# Redesigning a minibinder against RTN4IP1

The starting design was a helical, 68-residue minibinder set against the mitochondrial NAD(P)H oxidoreductase RTN4IP1. All structures and outcomes here reflect a model's predictions, not laboratory measurements.

Target sequence: MEFLKTCVLRRNACNAVCFWRSRAVQKLSVRKISTTSPRSTVMPAWVIDKYGKNEVLRFTQNMMIPVIHYPNEVIIKVHAASVNPIDVNMRSGYGATALNIKRDPLHIKTKGEEFPLTLGRDVSGVVMECGLDVRYFKPGDEVWAAVPPWKQGTLSEFVVVSGNEVSLKPKSLTHTQAASLPYVALTAWSAINKVGGLNDKNCTGKRVLILGASGGVGTFAIQVMKAWGAHVTAVCSQDASELVRKLGADDVVDYKSGSVEEQLKSLKPFDFILDNVGGSTETWALNFLKKWSGATYVTLVTPFLLNMDRLGIADGMLQTGVTVGSKALKRSQVGRERGREAGSPLSREPDAELDPRTLRSRPERKAEALTH

Starting binder: MKKSVFLALAFALMIFYIPENAKSDEDYYRKQKEFVKFVDEALESSEDDDEISEEFAKKLFEFLKKLN

Residues numbered above 68 belong to the target, and the rest to the binder unless noted. The binder's first helix laid mostly nonpolar side chains across a surface that included Trp144, Leu181, Ala185, Trp189 and Phe220. Its second helix ran past Tyr136, Leu168 and the Pro170–Leu173 loop. Each mutant was built from, and compared with, the best design so far, called the parent.

1. The first mutant combined Met1Tyr, Lys2Gln, Leu7Trp and Leu9Phe. Met1 and Lys2 had touched Gln223; Leu7, Leu173 and Leu181; and Leu9, Trp189, Phe220 and Val224. Introducing these swaps sharply lowered predicted binding. The backbone hydrogen bond to Gln223 disappeared, Trp7 traded Leu181 for Trp144 and Pro170, and Phe9 lost Trp189. The rings may have fitted poorly where leucines had nestled.

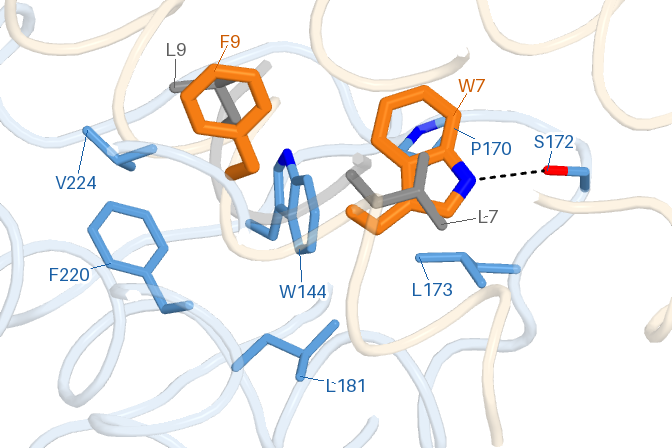
Leu7Trp and Leu9Phe near Trp144, Leu173 and Phe220, with old side chains gray, new ones orange and target residues blue. Each close-up shows one of several predicted models, with close polar atoms joined by dashes; some don't hold up in repeat predictions, and the text doesn't count them.

2. Val5Ile, Phe16Ile and Glu44Thr came next. Val5 had rested on Phe220 and Gln223, and Phe16 on Leu186, Trp189 and Lys194, while Glu44 grazed Ser172. The modelled complex bound less tightly than the parent's. Ile5 and Thr44 kept their contacts, but Ile16 fell short of Lys194, perhaps giving up packing with nothing in return.

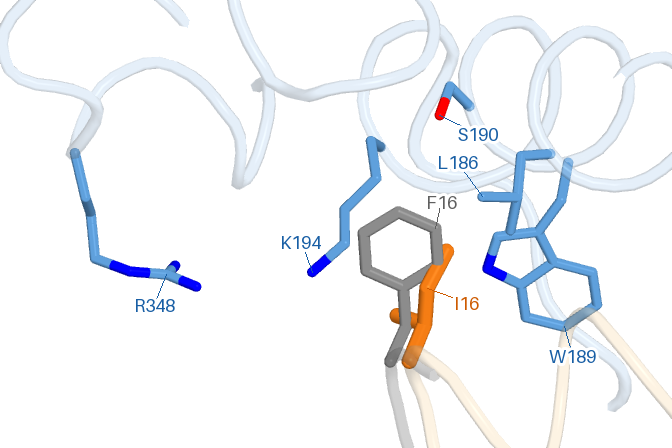
Phe16Ile beside Leu186, Trp189 and Lys194.

3. This mutant carried Ala8Met, Met14Leu and Asp25Glu. Ala8 had touched Ala185 and Phe220; Met14, Trp144 and Ser167; and Asp25, Tyr136. In predicted binding it was an improvement, and it became the parent. Met8 reached additionally to Leu181 and Val184, Glu25 formed a salt bridge with Arg135, and Leu14 lost Trp144. Methionine plausibly filled nonpolar space that alanine had left empty, though no swap was tested alone.

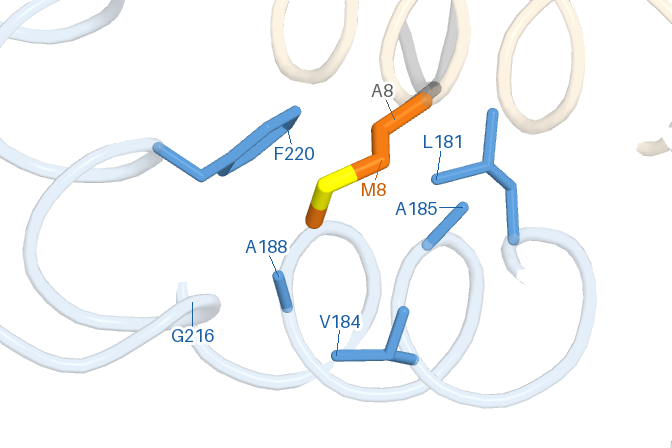
Ala8Met among Leu181, Val184, Ala185 and Phe220.

4. Lys2Thr, Val5Thr, Ala12Val and Phe16Glu were made together. Lys2 and Val5 had flanked Gln223, while Ala12 and Phe16 lay on Trp189. Per the model, the swaps enhanced recognition of the target, and all four were carried forward. Both threonine side chains hydrogen-bonded to Gln223, Val12 added Ala185, and Glu16 formed salt bridges with Arg360 and Arg362. Neighboring Tyr17 gained a hydrogen bond to Trp189. Polar partners at the edges and fuller packing between them may both have helped.

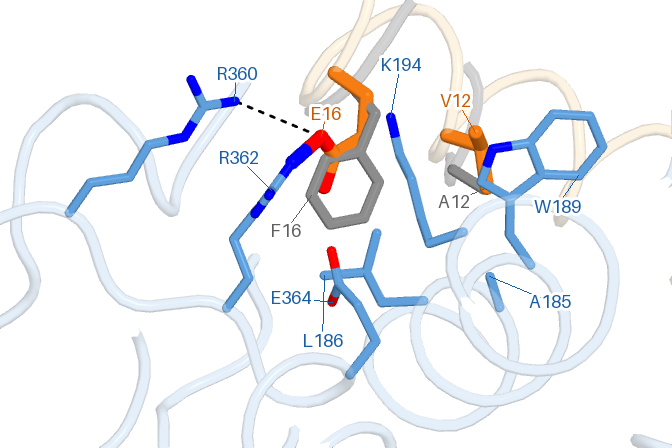
Phe16Glu and Ala12Val with Ala185, Trp189, Arg360 and Arg362.

5. The swaps were Leu7Tyr, Gln32Asn, Asp40Gln and Leu43Gln. Leu7 and Leu43 had shared Leu173, Gln32 had hydrogen-bonded to the Leu168 backbone, and Asp40 to Lys171 and Ser172. Predicted affinity fell relative to the parent. Tyr7 bonded to Ser172 but left Leu181, Gln43 lost Leu173, and Asn32 and Gln40 barely reached the target. Hydrogen bonds depend on geometry, so altered side-chain lengths probably mattered.

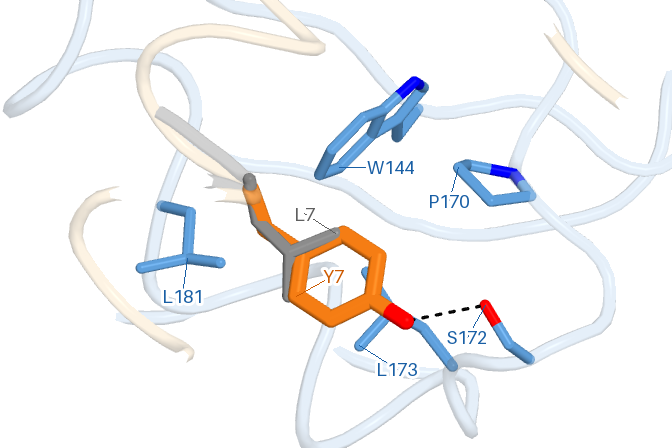
Leu7Tyr near Pro170, Ser172, Leu173 and Leu181.

6. Val12Leu, Glu16Leu and Gln32Gly replaced a valine on Ala185 and Trp189, the arginine-paired glutamate, and the glutamine bonded to Leu168. Placed in the parent, they shifted computed binding unfavorably. Leu12 added Leu186 and Phe220, but Leu16 and Gly32 made little contact. The extra packing apparently could not offset the lost polar bonds, and glycine also tends to weaken helices.

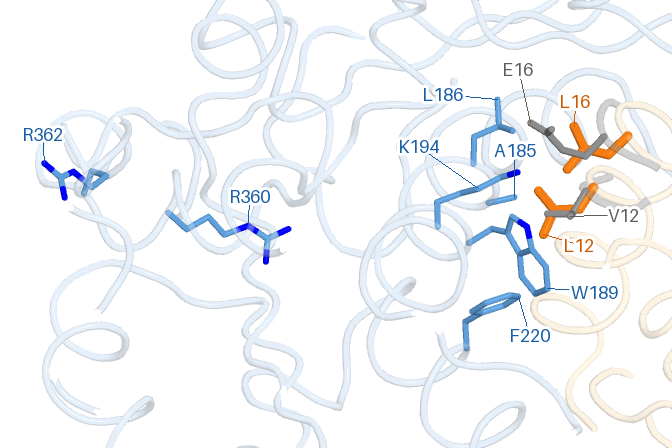
Val12Leu and Glu16Leu near Ala185, Leu186, Trp189 and Arg362.

7. Thr2Lys, Met8Ala, Val12Ala and Glu16Phe restored starting residues at positions facing Gln223, the patch around Ala185, and the arginines. Introducing them lowered predicted binding. Phe16 regained its old packing, but the alanines covered less surface, and the arginine bridges and Thr2's side-chain bond vanished. This supported the four parent residues as a group.

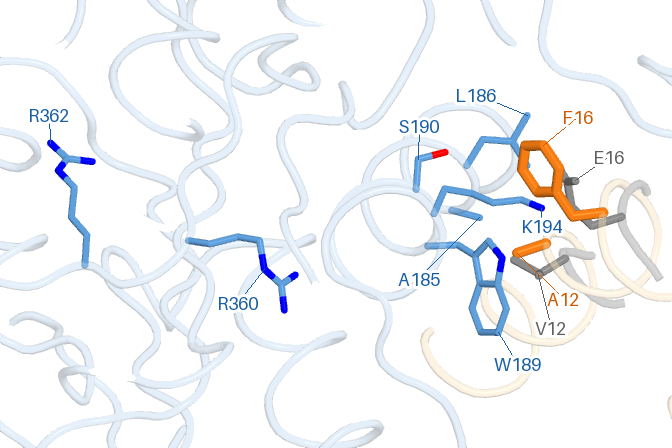
Glu16Phe and Val12Ala beside Ala185, Trp189, Lys194 and Arg362.

8. The next mutant joined Ile15Leu, Glu25Lys, Gln32Tyr and Leu43Phe. Ile15 had touched Glu165 and Val166; Glu25, Tyr136; Gln32, Phe137, Ser167 and Leu168; and Leu43, Ser172 and Leu173. Its complex was predicted to bind far less tightly. Leu15 exchanged Glu165 for Leu186, Tyr32 lost Phe137, and Lys25 and Phe43 made only glancing contact. Loosened packing, and perhaps repulsion between Lys25 and Arg135, may have contributed.

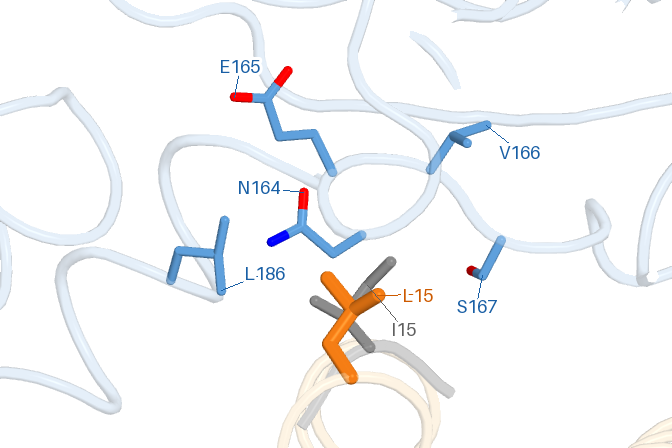
Ile15Leu beside Glu165, Val166 and Leu186.

9. Ser4Thr, Leu13Ile, Leu14Met and Tyr28Asn followed. Ser4 had grazed Leu181, Leu13 had no steady partner, Leu14 touched Trp144 and Ser167, and Tyr28 lay on Tyr136. For predicted binding this was neither a gain nor a loss, so the parent stayed. Met14 kept only Ser167 and Asn28 barely met Tyr136, suggesting that the lost contacts were peripheral.

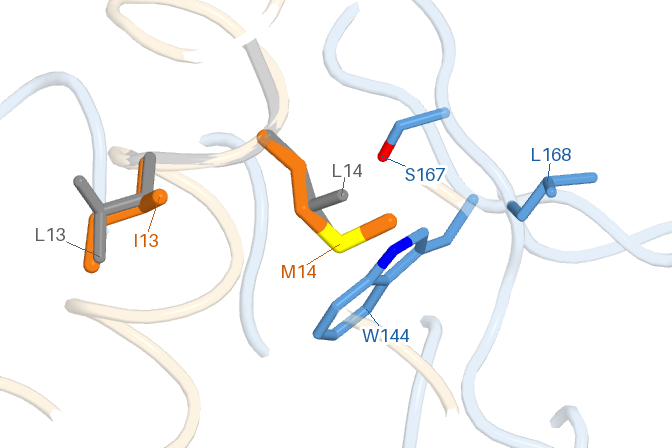
Leu14Met and Leu13Ile with Trp144, Ser167 and Leu168.

10. Leu7Trp and Gln32Tyr were paired with Leu64Met. Leu7 had sat on Leu173 and Leu181, Gln32 had bonded to Leu168, and Leu64, in the third helix, had touched Trp189. Per the model, recognition was impaired. The binder shifted, Trp7 added Pro170, Met64 kept Trp189, and Tyr32 made no hydrogen bond. Accommodating the large rings may have displaced the helices.

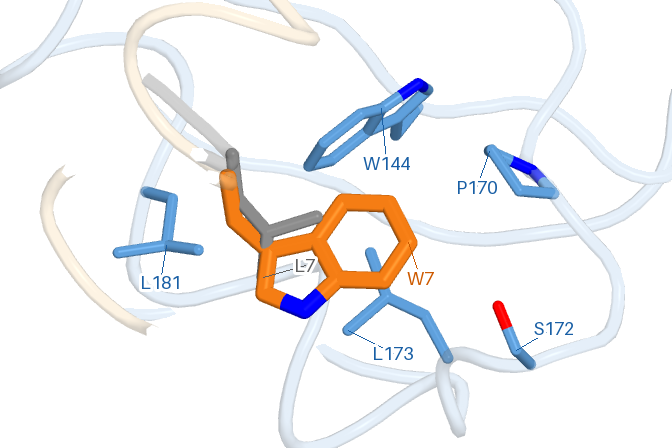
Leu7Trp among Pro170, Leu173 and Leu181.

11. Glu25Ile, Asp40Tyr and Glu44Ser replaced three acids, the first resting on Tyr136 and the others hydrogen-bonded to Ser172. Computed affinity fell. Ile25 packed on Arg135 and Tyr136, but Tyr40 merely leaned on Ser172, and Ser44 lost contact. Losing the hydrogen bonds to this loop was the likely cost.

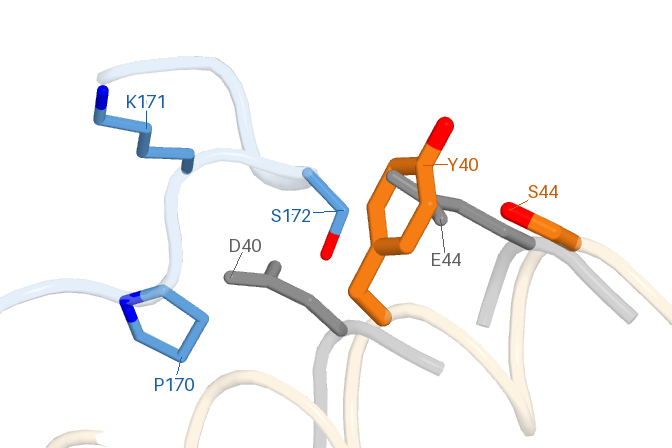
Asp40Tyr and Glu44Ser facing Pro170, Lys171 and Ser172.

12. Leu9Tyr, Val12Ile, Leu14Phe and Ile15Leu altered the first helix where it met Phe220, Ala185, Trp144 and Val166, respectively. Placed in the parent, they shifted predicted binding very unfavorably. Tyr9 left Phe220 and bonded to Trp228, Ile12 added Phe220, Phe14 kept its partners, and Leu15 added Leu186. However, Phe11 lost Ala185 and Tyr17 its bond to Trp189, suggesting that added bulk kept the helix from seating properly.

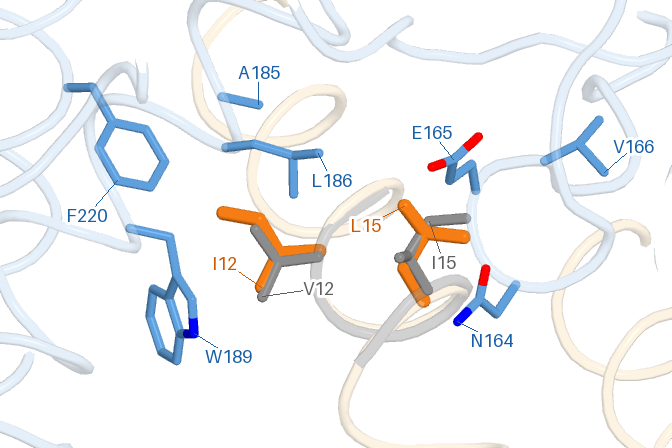
Ile15Leu and Val12Ile near Val166, Ala185, Leu186 and Phe220.

13. Leu9Tyr, Asp40Asn and Leu64Lys changed two leucines on Trp189 and the aspartate bonded to Lys171 and Ser172. Introducing them lowered modelled binding. Tyr9 and Asn40 retained their predecessors' contacts, whereas Lys64 left Trp189 and only brushed Asp200. Lost cover on the tryptophan, tyrosine's bulk or the missing negative charge beside Lys171 could each have contributed.

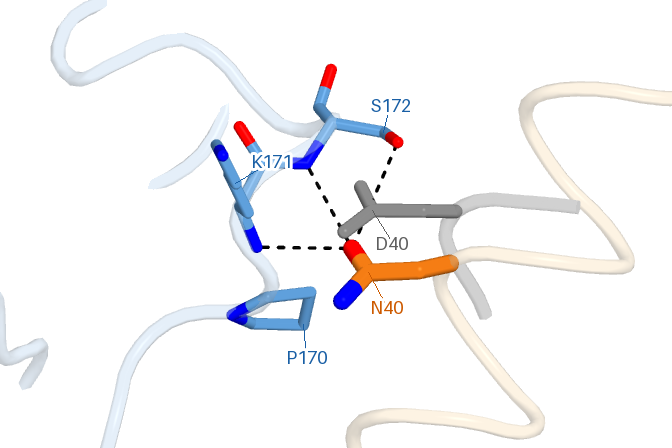
Asp40Asn beside Pro170, Lys171 and Ser172.

14. This mutant combined Met8Ile, Glu20Ala, Gln32Leu and Lys65Ile. Met8 had occupied the Leu181–Phe220 patch, Glu20 had no steady contact, Gln32 had bonded to Leu168, and Lys65 had touched Asp200. The predicted complex bound much less tightly. The binder moved to another surface, with Ile8 on Ile101, Ile313 and Met317, and Leu32 on Gly321 and Val322. Possibly branched isoleucine fitted the original patch poorly, while leucine could not supply glutamine's hydrogen bond.

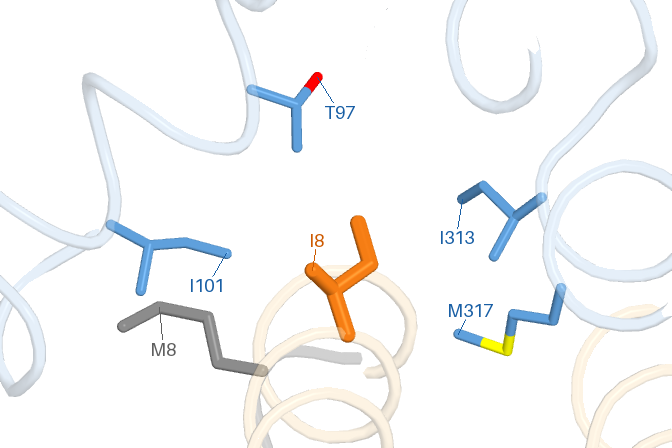
Met8Ile with Ile101, Ile313 and Met317, the parent binder overlaid on the mutant's pose.

15. Leu7Pro, Met8Arg and Tyr29Phe replaced two residues packed on Leu181 and a tyrosine hydrogen-bonded to Asp141. In predicted binding this was a large step backward. Pro7 kept leucine's partners, Arg8 lost Val184, and Phe29 could not bond to Asp141. Proline disrupts helices, and arginine brought charge into a nonpolar patch, so either may have outweighed these modest contact changes.

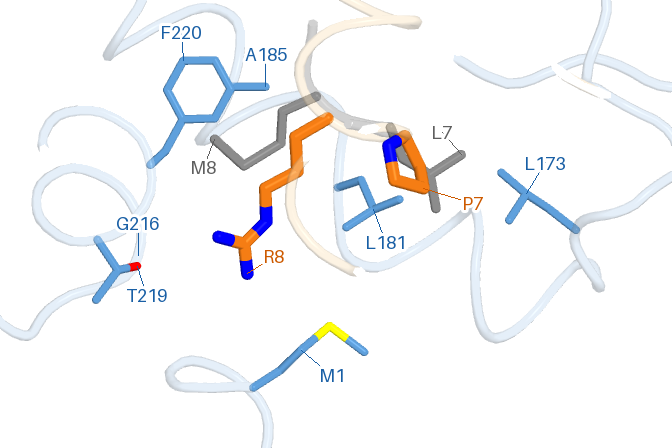
Met8Arg and Leu7Pro near Leu173, Leu181, Ala185 and Phe220.

16. Leu7Met, Tyr29Arg and Lys33Ala were then combined. Leu7 had touched Leu173 and Leu181; Tyr29, Tyr136, Asp141 and Leu168; and Lys33, Leu168. Per the model, recognition remained essentially intact, and the parent was retained. Met7 preserved leucine's packing, Arg29 bonded instead to the Arg135 backbone, and Ala33 lost contact. The Asp141 hydrogen bond thus appeared replaceable.

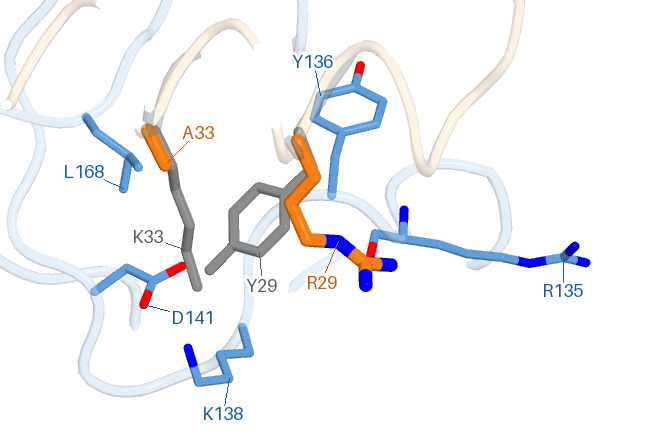
Tyr29Arg and Lys33Ala near Arg135, Tyr136, Asp141 and Leu168.

17. Leu14Met, Ile15Val and Glu25Asp altered residues lying on Trp144 and Ser167, on Glu165 and Val166, and on Tyr136, respectively. Predicted affinity stayed about level, leaving the parent in place. Met14 kept both partners, Val15 kept Val166, and Asp25 formed a salt bridge with Arg135. These conservative swaps probably preserved enough shape and charge.

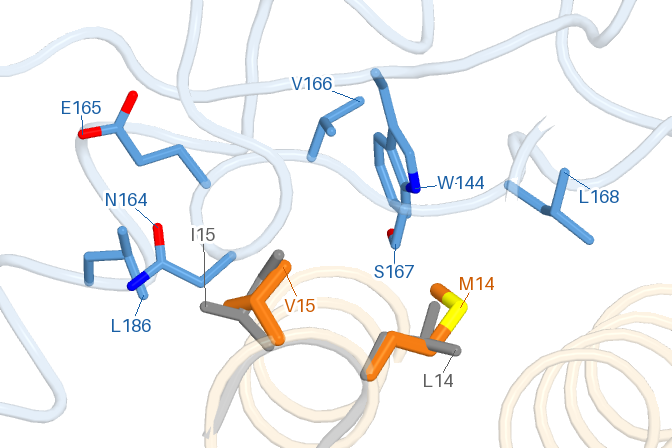
Ile15Val and Leu14Met near Trp144, Val166 and Ser167.

The best design overall was mutant 4, which had a confidently modelled interface and was predicted to bind better than the start. It carried Lys2Thr, Val5Thr, Ala8Met, Ala12Val, Met14Leu, Phe16Glu and Asp25Glu.

Final binder: MTKSTFLMLAFVLLIEYIPENAKSEEDYYRKQKEFVKFVDEALESSEDDDEISEEFAKKLFEFLKKLN

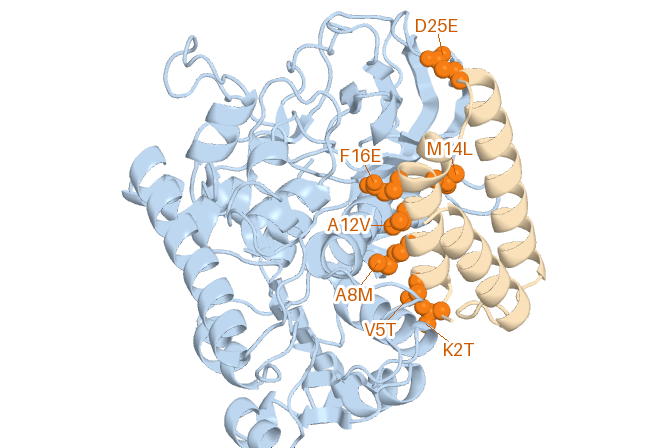
The final complex, with the target pale blue, the binder pale orange and side chains differing from the start as orange spheres.

Because swaps always came in groups, the target's preferences remained inferences. The predictions favored a closely fitted nonpolar face on the first helix: leucine or methionine at 7 and 14, methionine at 8, leucine at 9, valine at 12, and isoleucine or valine at 15. Phe11, never varied, sat centrally against Trp144 and Ala185.

Around that face, they favored threonines at 2 and 5 for Gln223, glutamate at 16 near Arg362, and an undisturbed Tyr17 on Trp189. On the second helix, they favored Gln32 and Asp40 for hydrogen bonds to the target's backbone, with Leu43 on Leu173. Positions 4, 13, 28, 29 and 33 tolerated some change, and 25 accepted either acid. The predictions argued against aromatic rings at 7, 9 or 32, leucine at 15, proline within the first helix, and positive charge at 8.